Scientist: The target is the transcription factor Pcc1 from Methanomicrobiales. Where does the nanobody sit on it?

Colleague: Across a set of strands and the helix beside them.

Scientist: Here is the target sequence: MRHEALFRFRSAHAEPLFHAVCPEMEGECNPRSKATCLLEPPDTLILAVHAADIAALRASLNMWLRLILVAEEMQELLNNQETIQ

And the starting nanobody: DVQLVESGGGLVQAGGSLRVSCAASGRTDDIFLMGWFRQAPGKEREFVAAILWSDGTTYYADSVKGRFTISRDSAKNTVYLQMNSLKPEDTAVYYCAASVRRFVLSYDAEDDYNYWGQGTQVTVSS

Computed backbone of the complex, before any changes:
Amino acid sequence: MRHEALFRFRSAHAEPLFHAVCPEMEGECNPRSKATCLLEPPDTLILAVHAADIAALRASLNMWLRLILVAEEMQELLNNQETIQ
Amino acid sequence: DVQLVESGGGLVQAGGSLRVSCAASGRTDDIFLMGWFRQAPGKEREFVAAILWSDGTTYYADSVKGRFTISRDSAKNTVYLQMNSLKPEDTAVYYCAASVRRFVLSYDAEDDYNYWGQGTQVTVSS
Repeated sequence: MRHEALFRFRSAHAEPLFHAVCPEMEGECNPRSKATCLLEPPDTLILAVHAADIAALRASLNMWLRLILVAEEMQELLNNQETIQ
Repeated sequence: DVQLVESGGGLVQAGGSLRVSCAASGRTDDIFLMGWFRQAPGKEREFVAAILWSDGTTYYADSVKGRFTISRDSAKNTVYLQMNSLKPEDTAVYYCAASVRRFVLSYDAEDDYNYWGQGTQVTVSS
């Protein structure tokens, strides 16, 4: 595939984020894009997206970045609940 | 299906240098990560270095940082390990490994690598 983007997410929640993203990537059936991820211990999640064209790359990035944002916000909420309790 | 063939091993004096190579063939478009592991007699196989295929980011075991350099030639689907300032404790069989997994938990865990070469012997004499 001719187009590629790589993102590094530095987060205290990197491992939970990795596990939240994995199931969604395994279910991906888009023939025009492929996403892979690597946990770079202790605090970095790497997302690499390959796509056939720019439109497919943009669509894939928007989807994965939104998923990561939601997962990070959920982890922040869980940690705040545990700390307050 | 990826085939990995190592070459370049041999005997070298302590303080010397050696370069080993690994050529990948077959369905190489799916390679995400390539690396080197080594196994000394009577020891467990240990991580040496890895390179992320997409952008060339490199990772090293602490014991080799500053002495070893992993690099790639993507046109030839080949990775190299340049080993400088060699010590007798670097003596081992060096294995090339590749991961085509979409989800890699750790670049230094051998279980995350799907394909392995047969190994090349590096011997460092004192």

How are the mutants judged?

Colleague: Against the reference, the best design so far. Structures and effects alike come from a model's assessment of the interface, not from measurement. Numbering is sequential along each chain, not an antibody scheme. Edited residues are the binder's; those they touch are the target's.

Scientist: What do S54L, D55R and R102K do? In CDR2, Ser54 hydrogen-bonds to Glu4 and Asp55 salt-bridges Arg8; in CDR3, Arg102 pairs with Glu28.

Colleague: Predicted affinity falls, and no reliable pose emerges. Putting arginine opposite the target's Arg8 may turn attraction into repulsion.

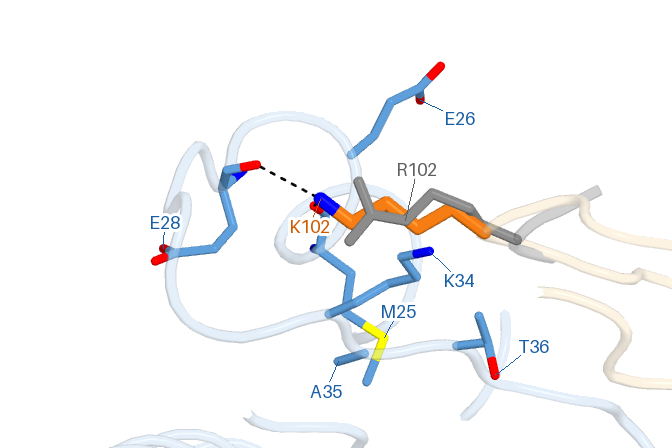
R102K near target Met25, Glu26 and Glu28, with the old side chain gray, the new orange and the target blue. In every panel, a dashed line is a polar contact in that particular model; a bond that most other predictions lack is treated as absent in the text.

Scientist: And F32L, D55Y and R102G? CDR1's Phe32 rests on Thr36, Cys37 and Leu38, while the other two make those salt bridges.

Colleague: They are predicted to diminish binding. The placement is uncertain, perhaps because both charge pairs go.

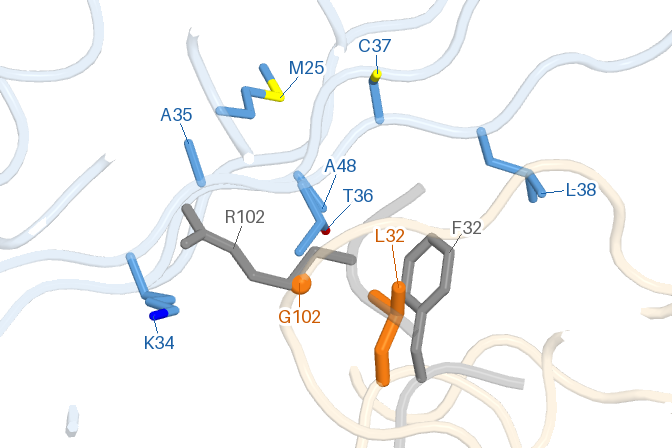
R102G and F32L with target Met25 and Lys34 through Leu38.

Scientist: What about D30Q and V104M? CDR1's Asp30 pairs with Lys34. CDR3's Val104 lies against Leu38 and makes backbone hydrogen bonds to Cys37 and Leu39.

Colleague: The pair is predicted to destabilize the complex. There is no trustworthy pose, but methionine may suit strand pairing less than β-branched valine.

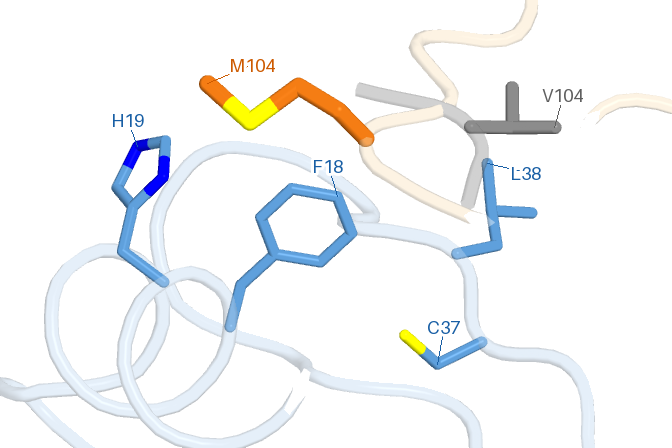
V104M laid onto the reference pose, near target Phe18, Cys37 and Leu38.

Scientist: In CDR3, Leu105 contacts Phe18, and Tyr107 grazes Leu38 and Pro41. How do L105I and Y107F fare?

Colleague: Predicted affinity is essentially unchanged, so the starting design stays. Ile105 still meets Phe18 and Phe107 settles on Pro41, suggesting tolerance for similar side chains.

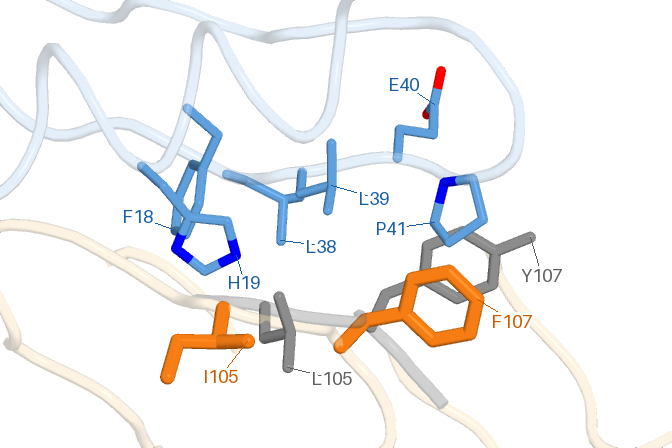
L105I and Y107F near target Phe18 and Pro41.

Scientist: Y59V with F103W? CDR2's Tyr59 hydrogen-bonds to Glu40, and CDR3's Phe103 covers Phe18, Cys22, Met25, Glu26 and Cys37.

Colleague: Down goes predicted affinity. The model cannot place the binder confidently; valine loses the hydroxyl, and tryptophan may crowd the helix.

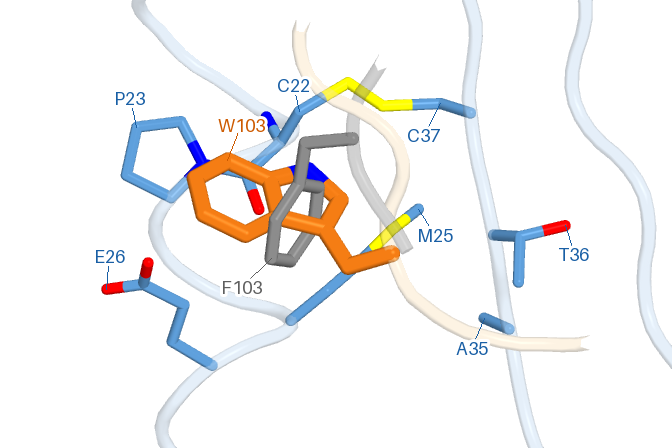
F103W beside target Cys22, Met25 and Glu26.

Scientist: Y59K and Y107P replace the tyrosines near Glu40 and Pro41. What happens?

Colleague: This mutant is predicted to diminish binding, with no dependable pose. Lysine could pair with the target's Glu40, but may not replace the ring's packing.

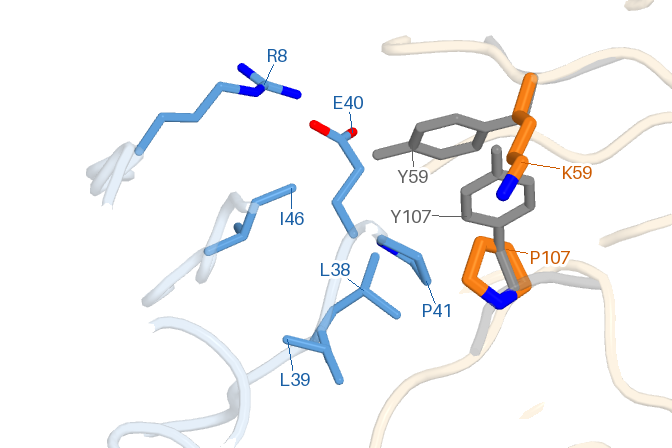
Y59K and Y107P laid onto the reference pose, near target Glu40 and Pro41.

Scientist: And T57V with Y59R? CDR2's Thr57 hydrogen-bonds to Arg8, as Tyr59 does to Glu40.

Colleague: Predicted affinity falls. The pose is unresolved, though losing both hydroxyls and adding positive charge near the target's Arg8 could be responsible.

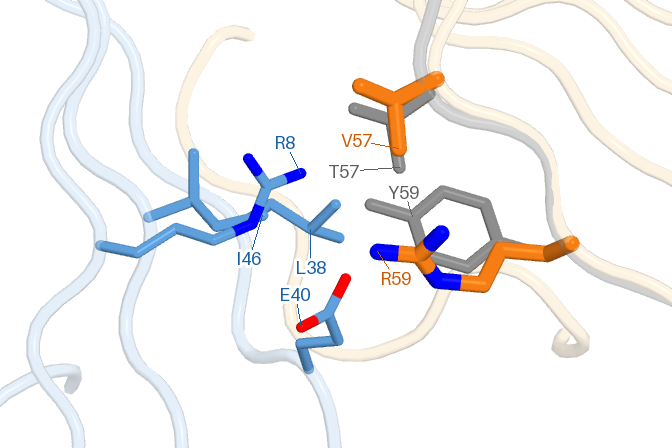
Y59R and T57V laid onto the reference pose, near target Arg8 and Glu40.

Scientist: What of D30H, F103A and L105P? Asp30 pairs with Lys34, while Phe103 and Leu105 lie against the helix.

Colleague: Together they are predicted to boost binding, making this the reference. His30 only brushes Lys34, Ala103 keeps Phe18 and Cys22, and Pro105 keeps Phe18. Perhaps a smaller, stiffer CDR3 seats better, but no edit is isolated.

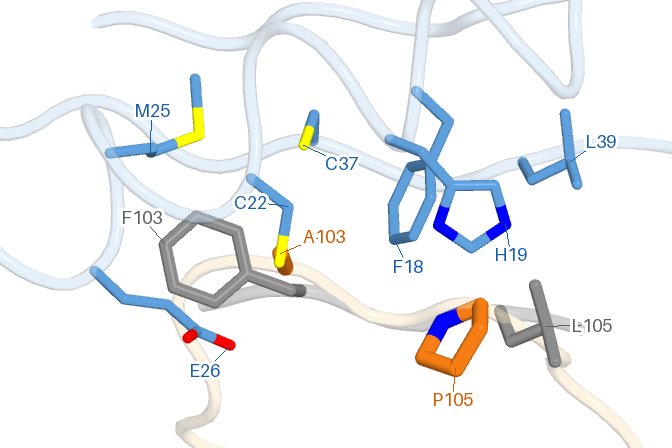
F103A and L105P facing target Phe18 and Cys22.

Scientist: F32Y and D55G? Phe32 spans Thr36 to Leu38, and Asp55 touches Leu6 and Arg8.

Colleague: These are predicted to destabilize the complex. Tyr32 keeps only Thr36. The salt bridge disappears, along with binder Thr57's bond to Arg8 and Leu52's packing on Ile46, so Asp55 may anchor CDR2.

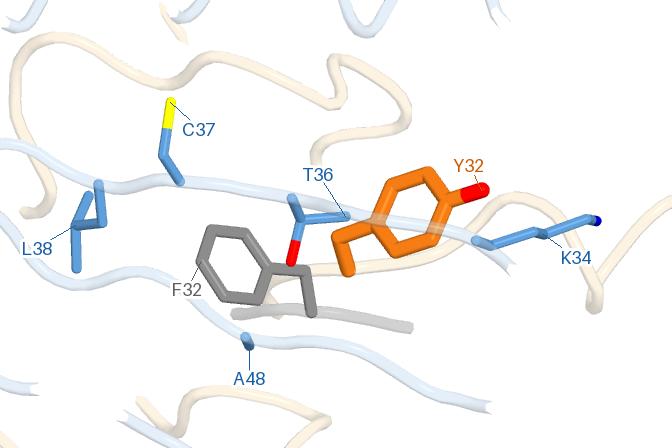
F32Y over target Thr36, Cys37 and Leu38.

Scientist: How about F32W and R102V? Phe32 has the same partners; Arg102 pairs with Glu28 and bonds to Cys37's backbone, but sits near positive Lys34.

Colleague: Predicted affinity falls sharply. No convincing pose remains; tryptophan may be too bulky for that strand surface.

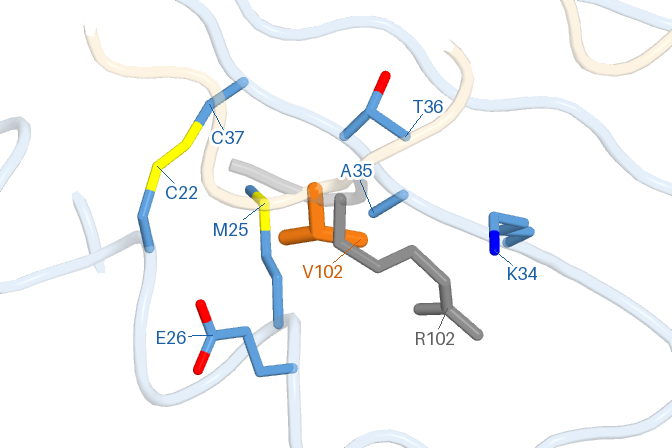
R102V among target Met25, Glu26 and Lys34.

Scientist: F32L with S54L? Phe32 still covers that strand, and Ser54 now barely reaches Glu4 and Leu6.

Colleague: Predicted affinity rises, and both are kept. Leu32 makes only light contact, while Leu54 packs against Glu4 and Leu6, plausibly burying more nonpolar surface. Each appeared earlier in a poorer mutant, where accompanying edits at binder positions 55 and 102 may have masked a benefit.

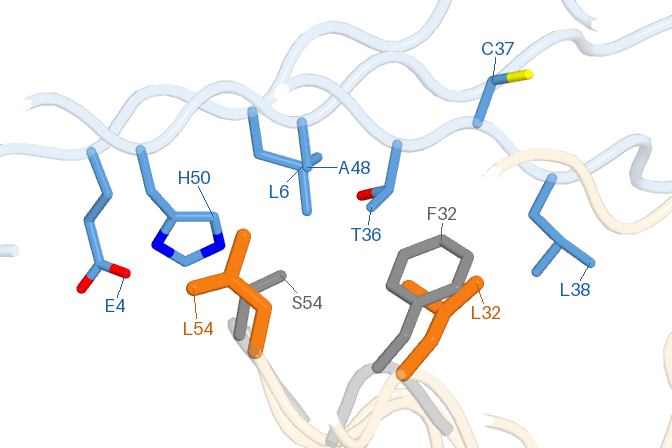
F32L and S54L near target Glu4, Leu6 and Thr36.

Scientist: In CDR3, R101G and R102P? Arg101 skims Glu26 and Thr36; Arg102 contacts Met25, Glu26, Lys34 and Thr36, and salt-bridges Glu28.

Colleague: They are predicted to stabilize the complex and join the reference. Pro102 gives up the salt bridge but keeps Met25, Glu26 and the backbone bond to Cys37, while Gly101 hardly touches the target. Proline may preorganize the loop, with glycine easing the turn.

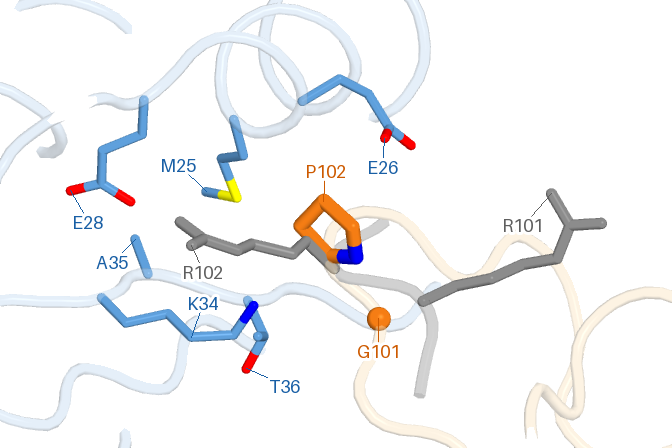
R102P and R101G near target Met25, Glu26 and Thr36.

Scientist: P102L and P105T replace the prolines on Met25 and Glu26, and on Phe18. With what result?

Colleague: A large fall in predicted affinity. Leu102 lacks the backbone bond to Cys37, and Thr105 merely grazes Phe18 and Leu39. The prolines probably help hold CDR3 in shape.

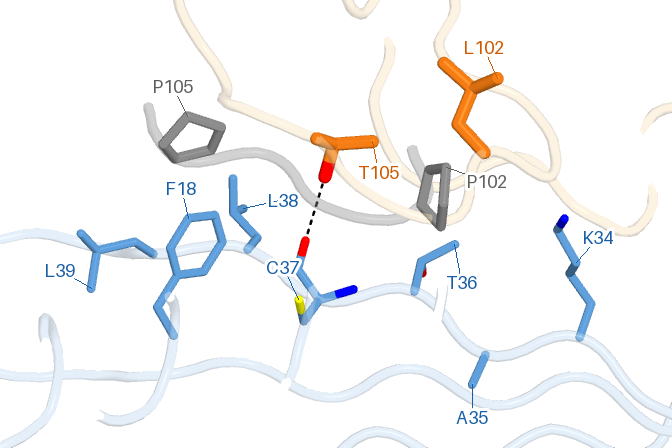
P102L and P105T with target Phe18 and Lys34 through Leu39.

Scientist: T58P and V100F? CDR2's Thr58 has no steady contact, and CDR3's Val100 only brushes Lys34 and Thr36.

Colleague: This pair is predicted to boost binding and is carried forward. Neither new residue makes substantial contact, although binder Tyr59 gains packing on Leu38. The contacts leave the gain largely unexplained.

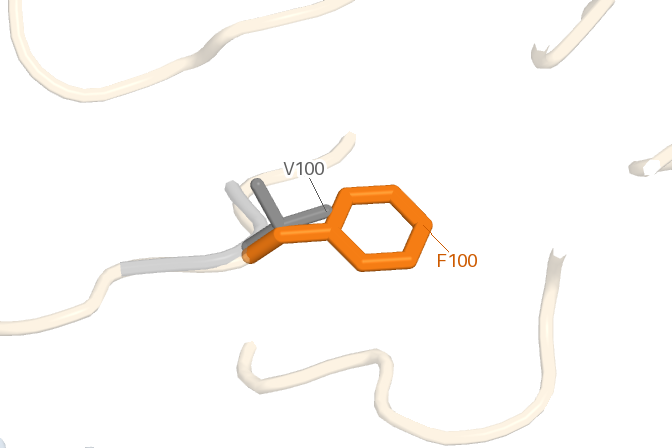
V100F, with no target residue close enough to draw.

Scientist: What about D29N, F100S and V104I? CDR1's Asp29 bonds to Met1's backbone, Phe100 skims Thr36, and Val104 pairs with Cys37 and Leu39.

Colleague: Predicted affinity falls. Ile104 preserves the pairing and Ser100 stays peripheral, but Asn29 loses the bond, binder His30 leaves His50 and Leu32 leaves Thr36. A loosened CDR1 is a plausible cause.

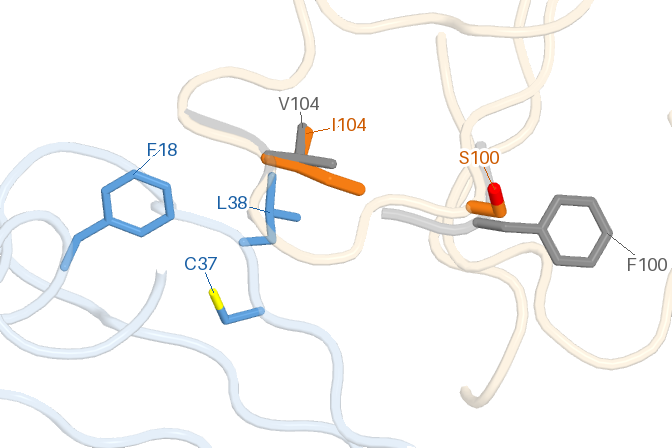
V104I and F100S, with target Phe18, Cys37 and Leu38.

Scientist: L32F and L54I? Leu32 now rests on Thr36, and Leu54 on Glu4, Leu6 and His50.

Colleague: They are predicted to diminish binding. Phe32 regains Cys37 and Leu38, yet Ile54 misses His50 and binder Asp29 loses Met1. Leucine's shape may fit both positions better.

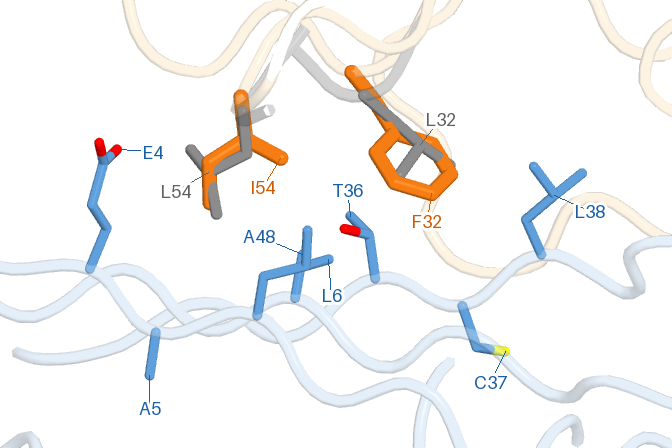
L54I and L32F near target Glu4, Leu6 and Thr36 through Leu38.

Scientist: L54R with D55P? Leu54 covers that same patch, and Asp55 salt-bridges Arg8.

Colleague: The complex is predicted to be strongly destabilized, and has no credible pose. Losing both the leucine's packing and the charge pair likely unseats CDR2.

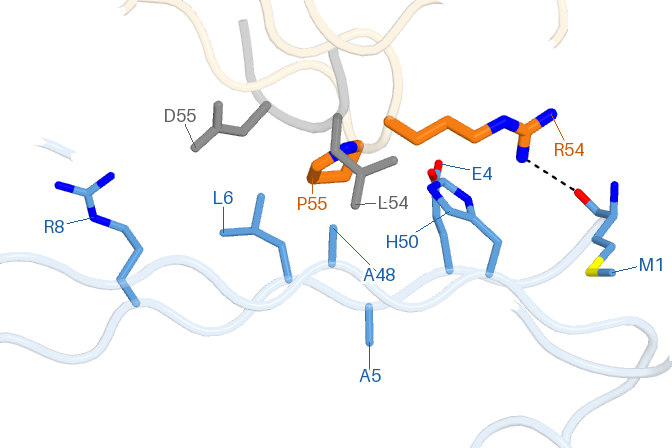
L54R and D55P laid against target Glu4, Leu6 and Arg8.

Scientist: And H30D, P102N and A103F? His30 touches Lys34 and His50, Pro102 touches Met25 and Glu26, and Ala103 touches Phe18 and Cys22.

Colleague: Predicted affinity falls steeply. Asn102 adds a bond to Met25's backbone and Phe103 reaches Glu26, but Asp30 keeps only Lys34, and binder Asp29, Leu32 and Leu54 each lose a contact. A bulkier CDR3 may shift the other loops.

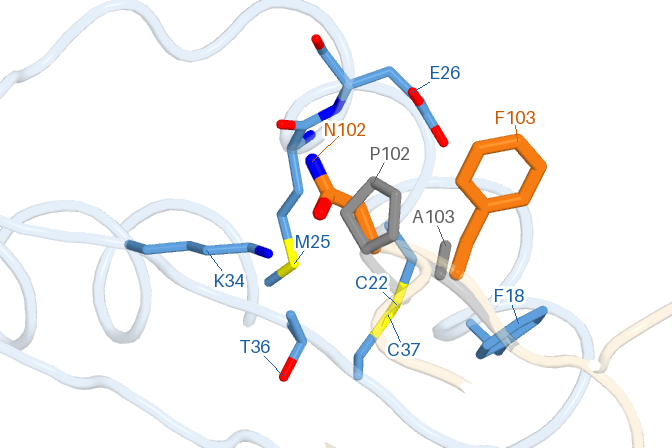
P102N and A103F near target Phe18, Cys22, Met25 and Glu26.

Scientist: Which design is best overall?

Colleague: The one carrying D30H, F32L, S54L, T58P, V100F, R101G, R102P, F103A and L105P. Its modelled interface is confident, and its predicted affinity is far above the start's.

Its sequence is: DVQLVESGGGLVQAGGSLRVSCAASGRTDHILLMGWFRQAPGKEREFVAAILWLDGTPYYADSVKGRFTISRDSAKNTVYLQMNSLKPEDTAVYYCAASFGPAVPSYDAEDDYNYWGQGTQVTVSS

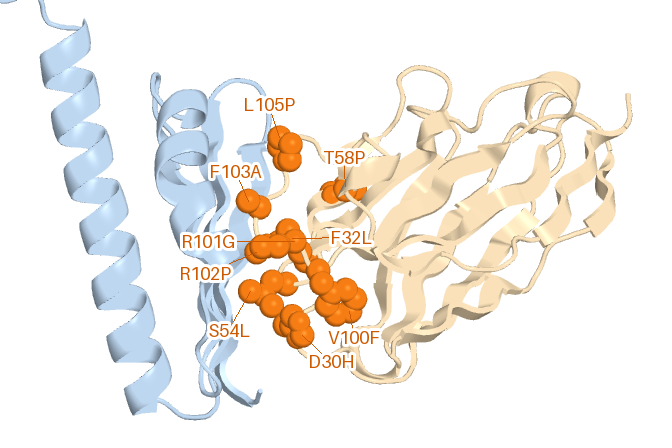
The final complex, target pale blue and binder pale orange, with changed side chains as orange spheres.

Scientist: So what does this target want from a binder?

Colleague: The predictions favor a compact, stiff CDR3. Binder Pro102 and Val104 pair by backbone with the target's Cys37 and Leu39, while small, nonpolar Ala103 and Pro105 meet Phe18 on the helix.

In CDR2, they favor Leu54 over the target's Glu4, Leu6 and His50, acidic Asp55 and hydroxyl-bearing Thr57 at its Arg8, and Tyr59 at its Glu40. In CDR1, they favor Asp29 at the target's Met1, His30 at its Lys34 and His50, and Leu32 on its Thr36.

They disfavor replacing binder Asp55, Tyr59 or Val104, putting positive charge near the target's Arg8, and large rings at binder positions 32 and 103. Since the edits always come in groups, each single preference remains an inference.